Designing a minibinder against a mite fatty acid-binding protein

How can a small helical protein cover an exposed greasy patch without stranding the polar groups around it? That was the problem posed by this site on a fatty acid-binding protein from Acariformes, where hydrophobic side chains lay among backbone amides that would otherwise hydrogen-bond to water. All structures and binding effects described here were computed, and none was measured in a laboratory.

Target sequence: MVQFEGKYQLESSENFDEFLKELGVGFILRNLAKTTKPTIEVVKDGDYWVIKTHTSLKTTEIRFKIDEEFDESRMDGKTVKTVVVMDGDNTMVQTQKGDKEVKIIREFSETHLKTTCIVGEITSVRVYKRSV

Starting binder, 89 residues: QLEEEIEELEEEIMELMDEIENRIKSPKKKKFFKKIEKAIKAALKEFKEKKKKKKKKKKKSEEEAREEEVEYLKEAKSELKDIRKLILQ

Computed backbone of the complex, before any changes:
């Protein structure tokens, strides 16, 4: 079984600008995102999972139980219903149920975290290298 | 004309950035906004470089390129106003 907990640093990013554009993010913040290399931290706290995204600007997080809907606060000030489910032994599938459905598929391995972000017909792949 | 509008929009964007920076009281938010300023300047530079390449390859007329730049700058100004609201809250 793959260990999900750890810290992961952005190694590659594909099509993330188009993903953000589809979400309505303006070009100023999209260009800021191009120079940001986030770190993801995953922690298990009892039955809860915590996924933190650390950037030089701030740290955000989600806290959830698998298969249980929760309210996720977005940067645009809206709250969306979100659920995270397991797909097999190594994959978490996050679905945000807002005006546009957003899927974030996190595939964990011993060495990497592959994050696939989907909205409409746009797919962005961001690969993080495991650092601990 | 469109060139004059481009210059006016660029000046307005620079004035907005100066206004926001001067009104920020928090050192942490000020440091964050300096990163936003760098992102704006980089985006404007990148846009101008892409515009030159499209003209060099004869893909767009000069007037079409200027119209696109005006729309781009209007979007930048609008987004910067939204950022002003968020950061000065």
């Amino acid at each position: 079984m793959v260990q999900f907990e750890g810290k992961y640093q952005l190694e590659s990013s594909e099509n993330f600008d188009e993903f953000l554009k589809e979400l309505g993010v303006g070009f100023i913040l999209r260009n800021l995102a191009k120079t940001t290399k986030p770190t993801i931290e995953v922690v298990k706290d009892g039955d809860y999972w915590v996924i933190k995204t650390h950037t030089s600007l701030k740290t955000t997080e989600i806290r959830f139980k698998i298969d249980e809907e929760f309210d996720e606060s977005r940067m645009d000030g809206k709250t969306v219903k979100t659920v995270v489910v397991m797909d097999g032994d190594n994959t978490m599938v996050q679905t945000q149920k807002g005006d546009k459905e957003v899927k974030i598929i996190r595939e964990f391995s011993e060495t990497h975290l592959k994050t696939t972000c989907i909205v409409g017909e746009i797919t962005s792949v961001r690969v993080y290298k495991r650092s601990v | 004309q469109l060139e004059e509008e481009i210059e006016e929009l660029e000046e307005e964007i620079m004035e907005l950035m100066d206004e926001i920076e001067n009104r920020i009281k928090s050192p942490k938010k000020k440091k964050f906004f300096k990163k936003i300023e760098k992102a704006i300047k980089a985006a404007l530079k990148e846009f101008k470089e892409k515009k030159k390449k499209k003209k060099k390859k004869k893909k767009k007329s000069e007037e079409e390129a200027r119209e696109e730049e005006v729309e781009y700058l209007k979007e930048a100004k609008s987004e910067l106003k939204d950022i002003r609201k968020l950061i000065l809250q």

The site centred on a target helix bearing F27, I28, L29, N31 and L32, preceded by G26, with S56, L57 and K58 nearby. The binder met it with its second helix, which included positions 31 to 46, and its third, which included 72 to 86. Each trial edited the running best, initially the starting design, and was compared with it.

Trial 1. The edits A39M and Y72G were predicted to be damaging. Binder A39 had rested against target N31 and L32, and binder Y72 against target F27, but the variant had no reliable bound arrangement. Methionine may have crowded a snug spot, or glycine may have removed useful aromatic cover while loosening the helix. Neither edit was kept.

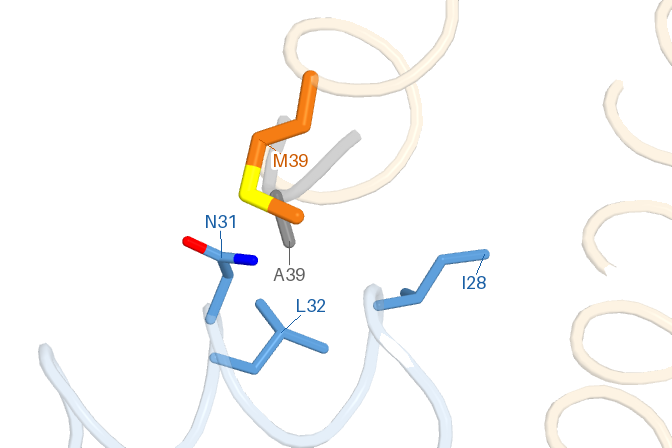
Binder edit A39M near target I28, N31 and L32, with the old side chain gray, the new one orange and target residues blue. Only one of the repeated predictions is pictured each time, with dashes for its possible hydrogen bonds; a bond that most other predictions lack is treated as absent in the text.

Trial 2. With I36T, E75K and A76D, predicted affinity was lower. Binder A76 had lain against target F27, while E75 grazed that ring and I36 grazed target I28 and L32. The variant could not be placed confidently. A charged aspartate against a hydrophobic ring was a plausible cause, though the other edits may have contributed, and the starting design stayed.

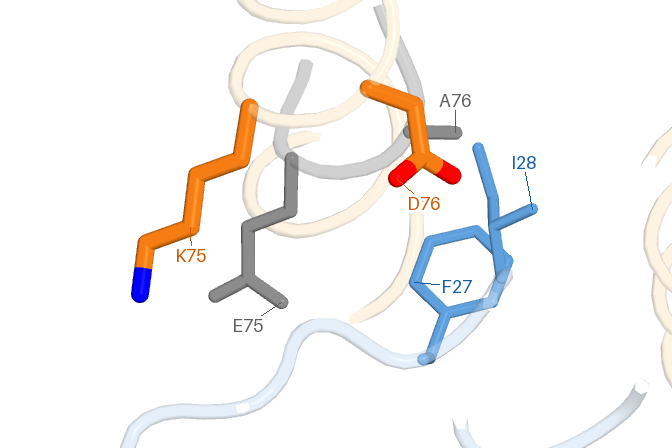
A76D and E75K near target F27 and I28, with the variant laid onto the earlier pose.

Trial 3. F32Y and A42N made the modelled interaction stronger. As phenylalanine, binder position 32 had contacted target L57; as tyrosine, it also reached K58. A ring with a polar tip could suit this border between a leucine and a lysine. Position 42 had no lasting target contact before or after, so tyrosine was the likelier contributor. Both edits entered the running best.

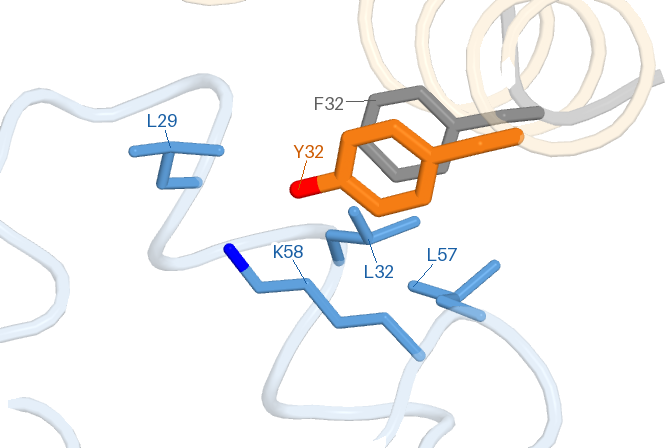
F32Y with target L29, L32, L57 and K58.

Trial 4. Predicted binding was improved by E3K, K35G and A76M, and all were carried forward. Binder M76 reached target I28 as well as F27, plausibly because its flexible, nonpolar chain could follow both. Glycine at 35 gave up most of the lysine's contact with target L57, and position 3, in the first helix, stayed clear of the target. Elsewhere, binder K31 gained a hydrogen bond to the target S56 backbone, while binder Y32 lost its packing on L57 and A43 its packing on F27. No single edit could be credited.

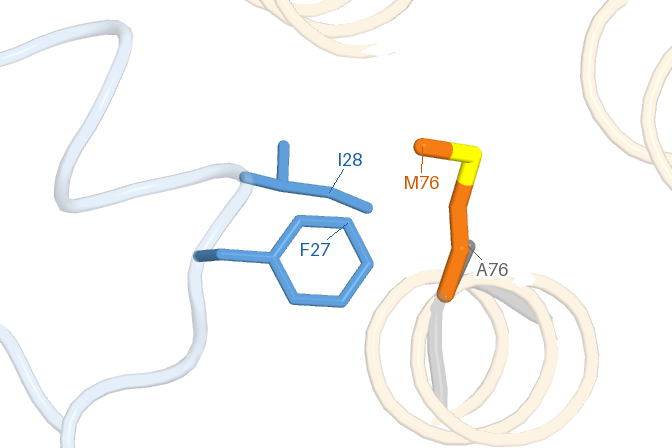
A76M with target F27 and I28.

Trial 5. Y32F, I36W and Y72W left predicted affinity far lower. Binder W36 pressed on target I28 and L32, which isoleucine had only brushed, and W72 still met F27. Binder F32 exchanged target K58 for S56 and L57. However, the binder shifted, gaining contact between its L80 and target I28 but losing its K31 hydrogen bond and its A39 packing on target N31 and L32. The added bulk may have levered the helices out of place, and the edits were dropped.

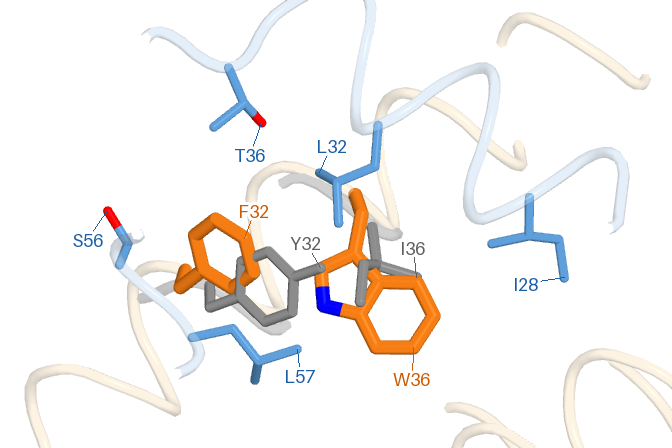
Y32F and I36W near target I28, L32, S56 and L57, with the old binder laid onto the new pose.

Trial 6. The pair N42Y and E79Y was predicted to be severely damaging and was discarded. Binder position 42 had been off the interface, but E79 had nestled against target G26 and I28 and hydrogen-bonded to the backbone of F27, I28 and L29. Those residues begin a helix, where free NH groups and a partial positive charge welcome a carboxylate. Tyrosine probably could not replace this cap, and no dependable complex emerged.

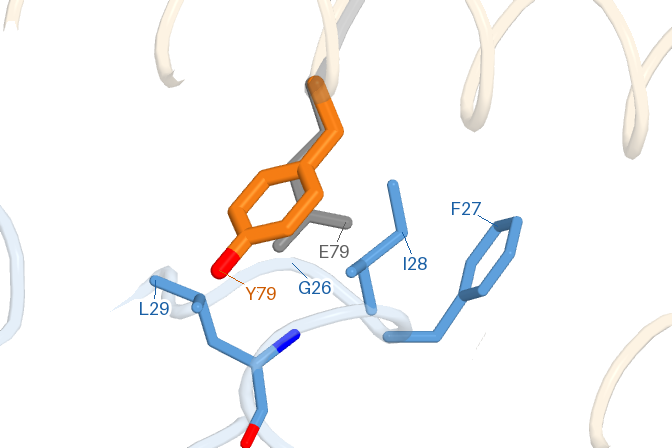
E79Y near target G26 to L29, with the variant laid onto the earlier pose.

Trial 7. After K31Q, Y32I and E79Q, the modelled interaction was much weaker. Binder Q79 kept hydrogen bonds to the target F27 and I28 backbone but not to L29, consistent with a neutral amide being a poorer cap. Binder Q31 lost the bond to target S56, and I32 only skimmed L57. Binder A43 settled onto target N31, but M76 lost target I28 and L86 lost target G77. With losses so widespread, the cause was uncertain; the running best stood.

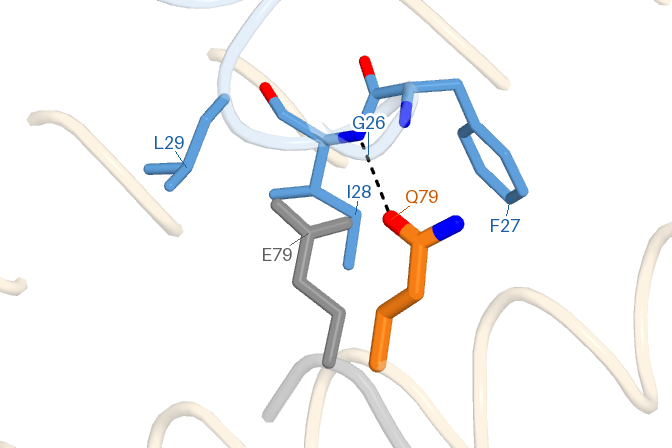
E79Q with target G26, F27, I28 and L29.

Trial 8. Predicted binding was sharply reduced by E79S and L80V, which were rejected. The model found no convincing placement. Serine can hydrogen-bond, but it was probably too short to reach the target backbone as binder E79 had. Valine also shortened binder L80, which had lightly touched target I28, and it favors helices less than leucine does.

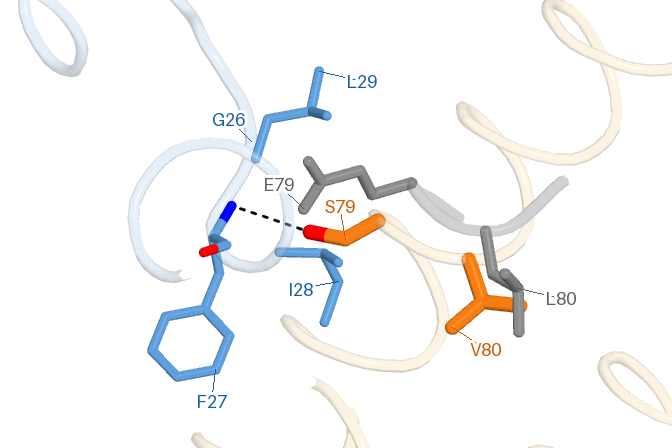
E79S and L80V with target G26 to L29.

Trial 9. E46W with M76Y gave a far lower predicted affinity, so neither was retained. Binder E46 had only grazed target N31 and K34, and tryptophan made no lasting contact. Y76 kept target F27 but lost I28, perhaps because a rigid ring could not adapt as methionine had. Binder Y32 regained target L57 and A43 regained F27, yet binder Y72 left F27, A39 left target N31, and the binder K31 hydrogen bond disappeared.

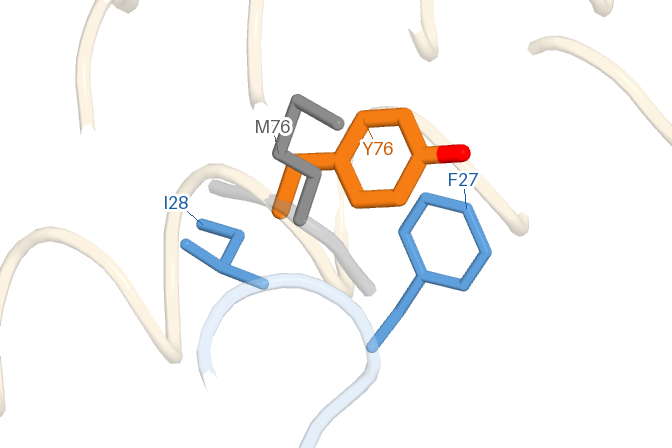
M76Y with target F27 and I28.

Trial 10. A43T, E79W and L80I together were predicted to be highly damaging and were set aside. Binder A43 had lightly met target F27 and N31, and L80 had brushed I28; both became beta-branched residues, which fit helices less comfortably. Tryptophan at 79 offered no acceptor for the target's backbone NH groups, a likely reason that no trustworthy complex formed.

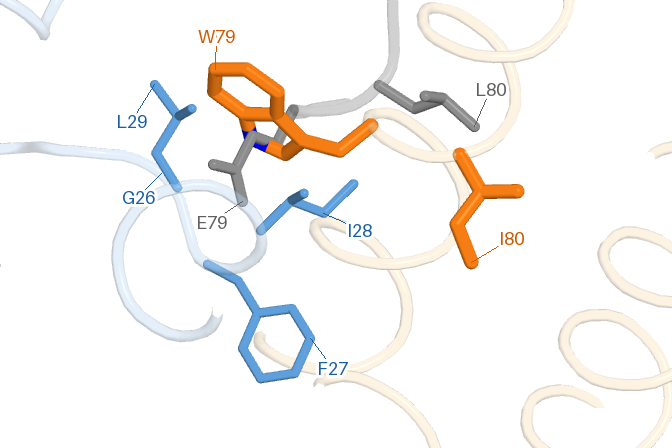
E79W and L80I with target G26 to L29.

Trial 11. The modelled interaction became far weaker with M76K, E79L and L80M, and the running best was unchanged. Binder position 76 now brought a charge to target F27 and I28, while leucine at 79 could not hydrogen-bond to their backbone. Methionine at 80, beside target I28, was chemically the mildest edit. Without a reliable bound structure, their effects could not be separated.

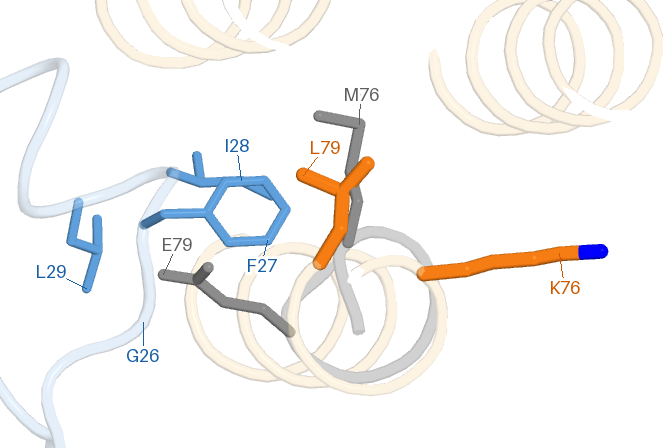
E79L and M76K near target G26 to L29, with the variant laid onto the earlier pose.

Trial 12. A43S and L80K greatly reduced predicted binding, and the pair was not adopted. Serine added only a hydroxyl where binder A43 had skimmed target F27 and N31. Lysine put a charge where binder L80 had bordered the hydrophobic target I28, and so seemed the more disruptive edit. That remained an inference, since the variant had no well-defined placement.

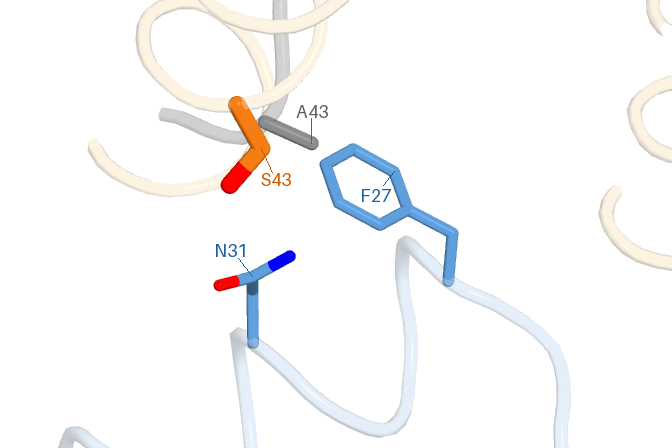
A43S with target F27 and N31.

Trial 13. For K31R, E75K and E79V, predicted affinity was much lower, and none was kept. Binder K31 had bonded to the target S56 backbone, and E75 had by then come to rest against target F27. Arginine and lysine might have played similar roles, but valine could not supply the backbone hydrogen bonds of binder E79. The bound arrangement was left unresolved.

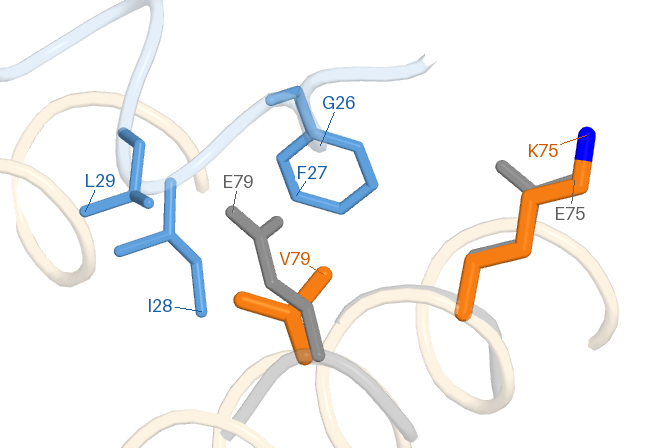
E79V and E75K near target G26 to L29, with the variant laid onto the earlier pose.

Trial 14. A39D, M76D and E79G were predicted to be very damaging and were abandoned. The aspartates placed charges where binder A39 had met target N31 and L32 and binder M76 had covered target F27 and I28. Glycine removed the capping side chain altogether. Any of these could explain why no credible complex appeared; adding carboxylates elsewhere did not make up for the changes.

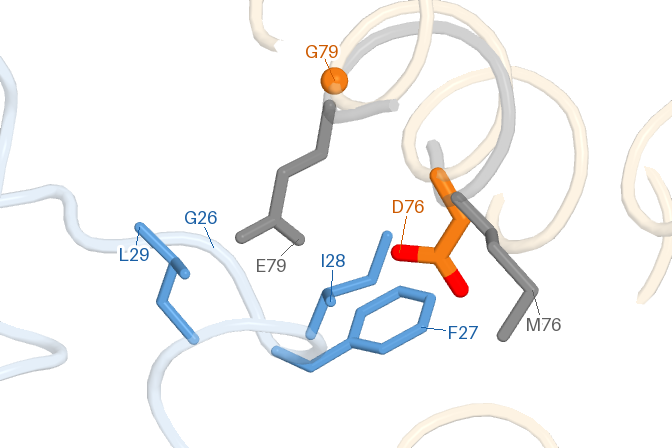
M76D and E79G near target G26 to L29, with the variant laid onto the earlier pose.

Trial 15. Predicted binding fell steeply with I36F and E46Q, leaving the running best in place. Both binder positions had made only glancing contacts, 36 with target I28 and L32, and 46 with target N31 and K34, so the contacts did not explain the loss of a reliable placement. As in trial 5, a ring at 36 may have been too bulky, though lost attraction to target K34 was also possible.

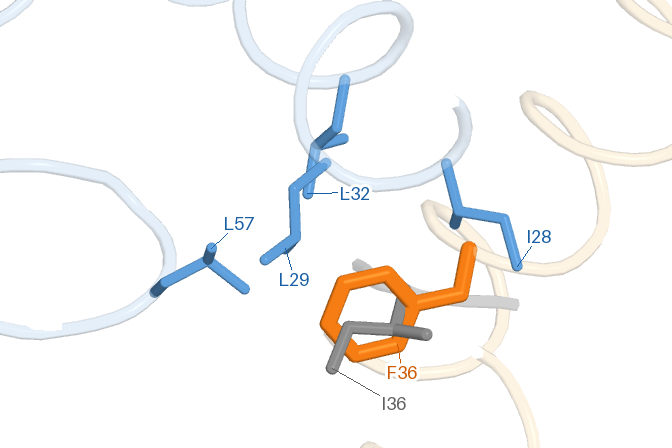
I36F with target I28, L29, L32 and L57.

Trial 16. M76K, E79F and L86I weakened the modelled interaction greatly and were not carried forward. Binder L86 had rested on target G77, and isoleucine changed its shape but not its chemistry. The likelier causes of the uncertain placement were the charge beside target F27 and I28 and the loss of binder E79's hydrogen bonds, as in trial 11.

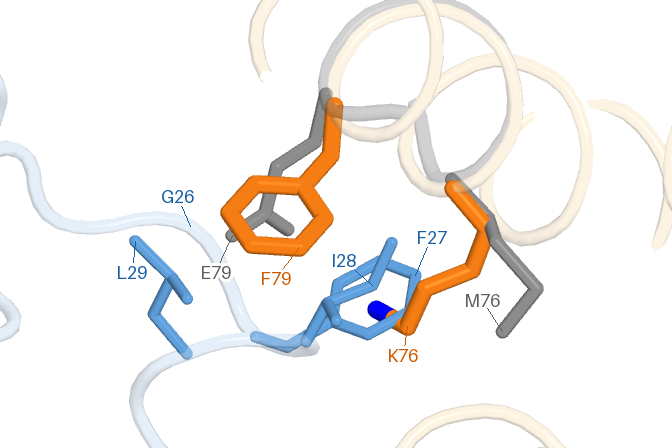
E79F and M76K near target G26 to L29, with the variant laid onto the earlier pose.

Trial 17. With I40L and I83K, predicted affinity was far lower, and both were dropped. Binder I40 had contacted target I28, and binder I83 had covered I28 and L29. The model could not seat the variant confidently. Lysine probably suited that greasy surface poorly, although leucine's different shape at 40 could also have mattered.

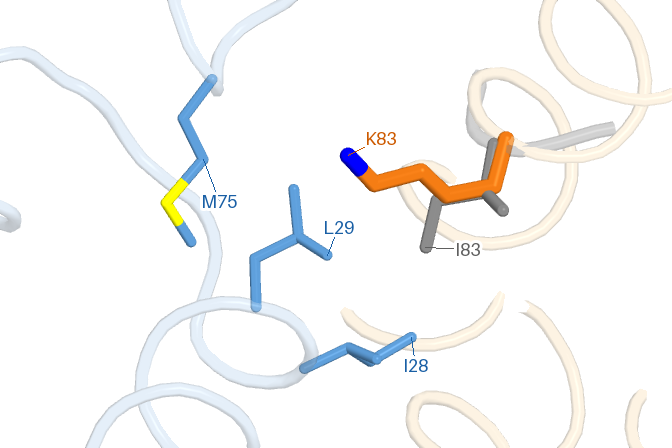
I83K near target I28, L29 and M75, with the variant laid onto the earlier pose.

Trial 18. I40A and A43S were predicted to be advantageous and became part of the running best. Binder A40 still contacted target I28, while S43 packed against F27 and hydrogen-bonded to target N31. Binder I36 gained target L29 and L80 gained I28, as M76 and I83 lost I28. The smaller residue at 40 may have let the target helix settle differently. Serine's presence here pointed toward L80K as the problem in trial 12, unless serine needed the accompanying I40A.

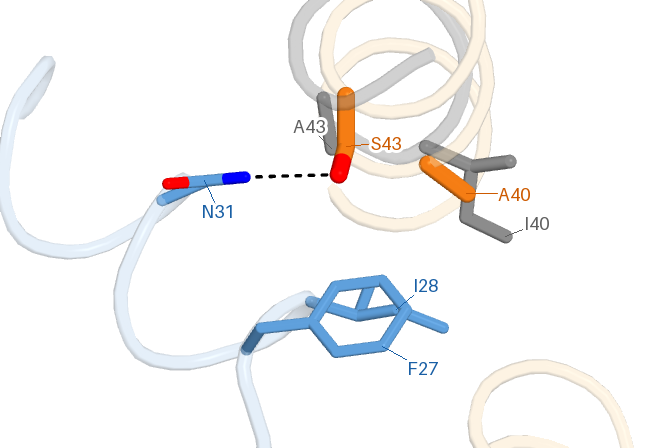
A43S and I40A with target F27, I28 and N31.

The overall best design came from trial 18 and carried E3K, F32Y, K35G, I40A, A42N, A43S and A76M. Its interface was modelled with confidence, and its predicted binding was far better than that of the start.

Final binder: QLKEEIEELEEEIMELMDEIENRIKSPKKKKYFKGIEKAAKNSLKEFKEKKKKKKKKKKKSEEEAREEEVEYLKEMKSELKDIRKLILQ

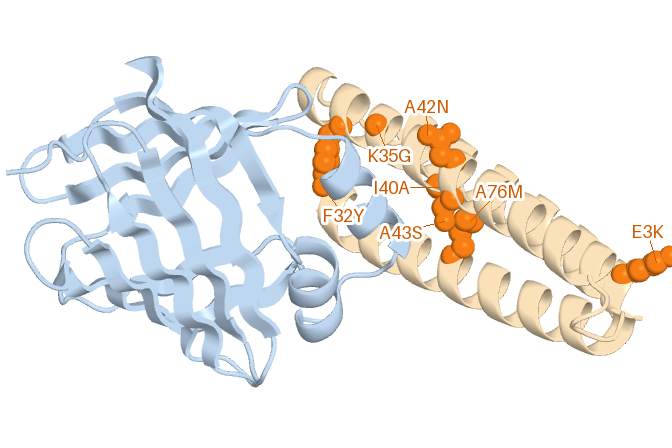
The whole final complex, with the target pale blue, the binder pale orange and side chains that differ from the start as orange spheres.

For this target, the predictions favored a glutamate at binder position 79, capping the backbone of target F27 to L29, surrounded by nonpolar cover. Binder Y72 and a flexible M76 covered target F27, A40 and L80 met I28, I36 and I83 met L29, and L86 rested on G77. Small residues suited the positions facing the target helix: alanine at 39 against L32, and serine at 43 bonding to N31. At the edge, binder K31 bonded to the target S56 backbone, and Y32 spanned target L32, L57 and K58.

The predictions disfavored every variant that replaced binder E79, along with those carrying charges at 39, 76, 80 or 83 or large rings at 36 or 76. Because the edits always came in groups, these preferences remained inferences, with the case for glutamate at 79 the most often repeated.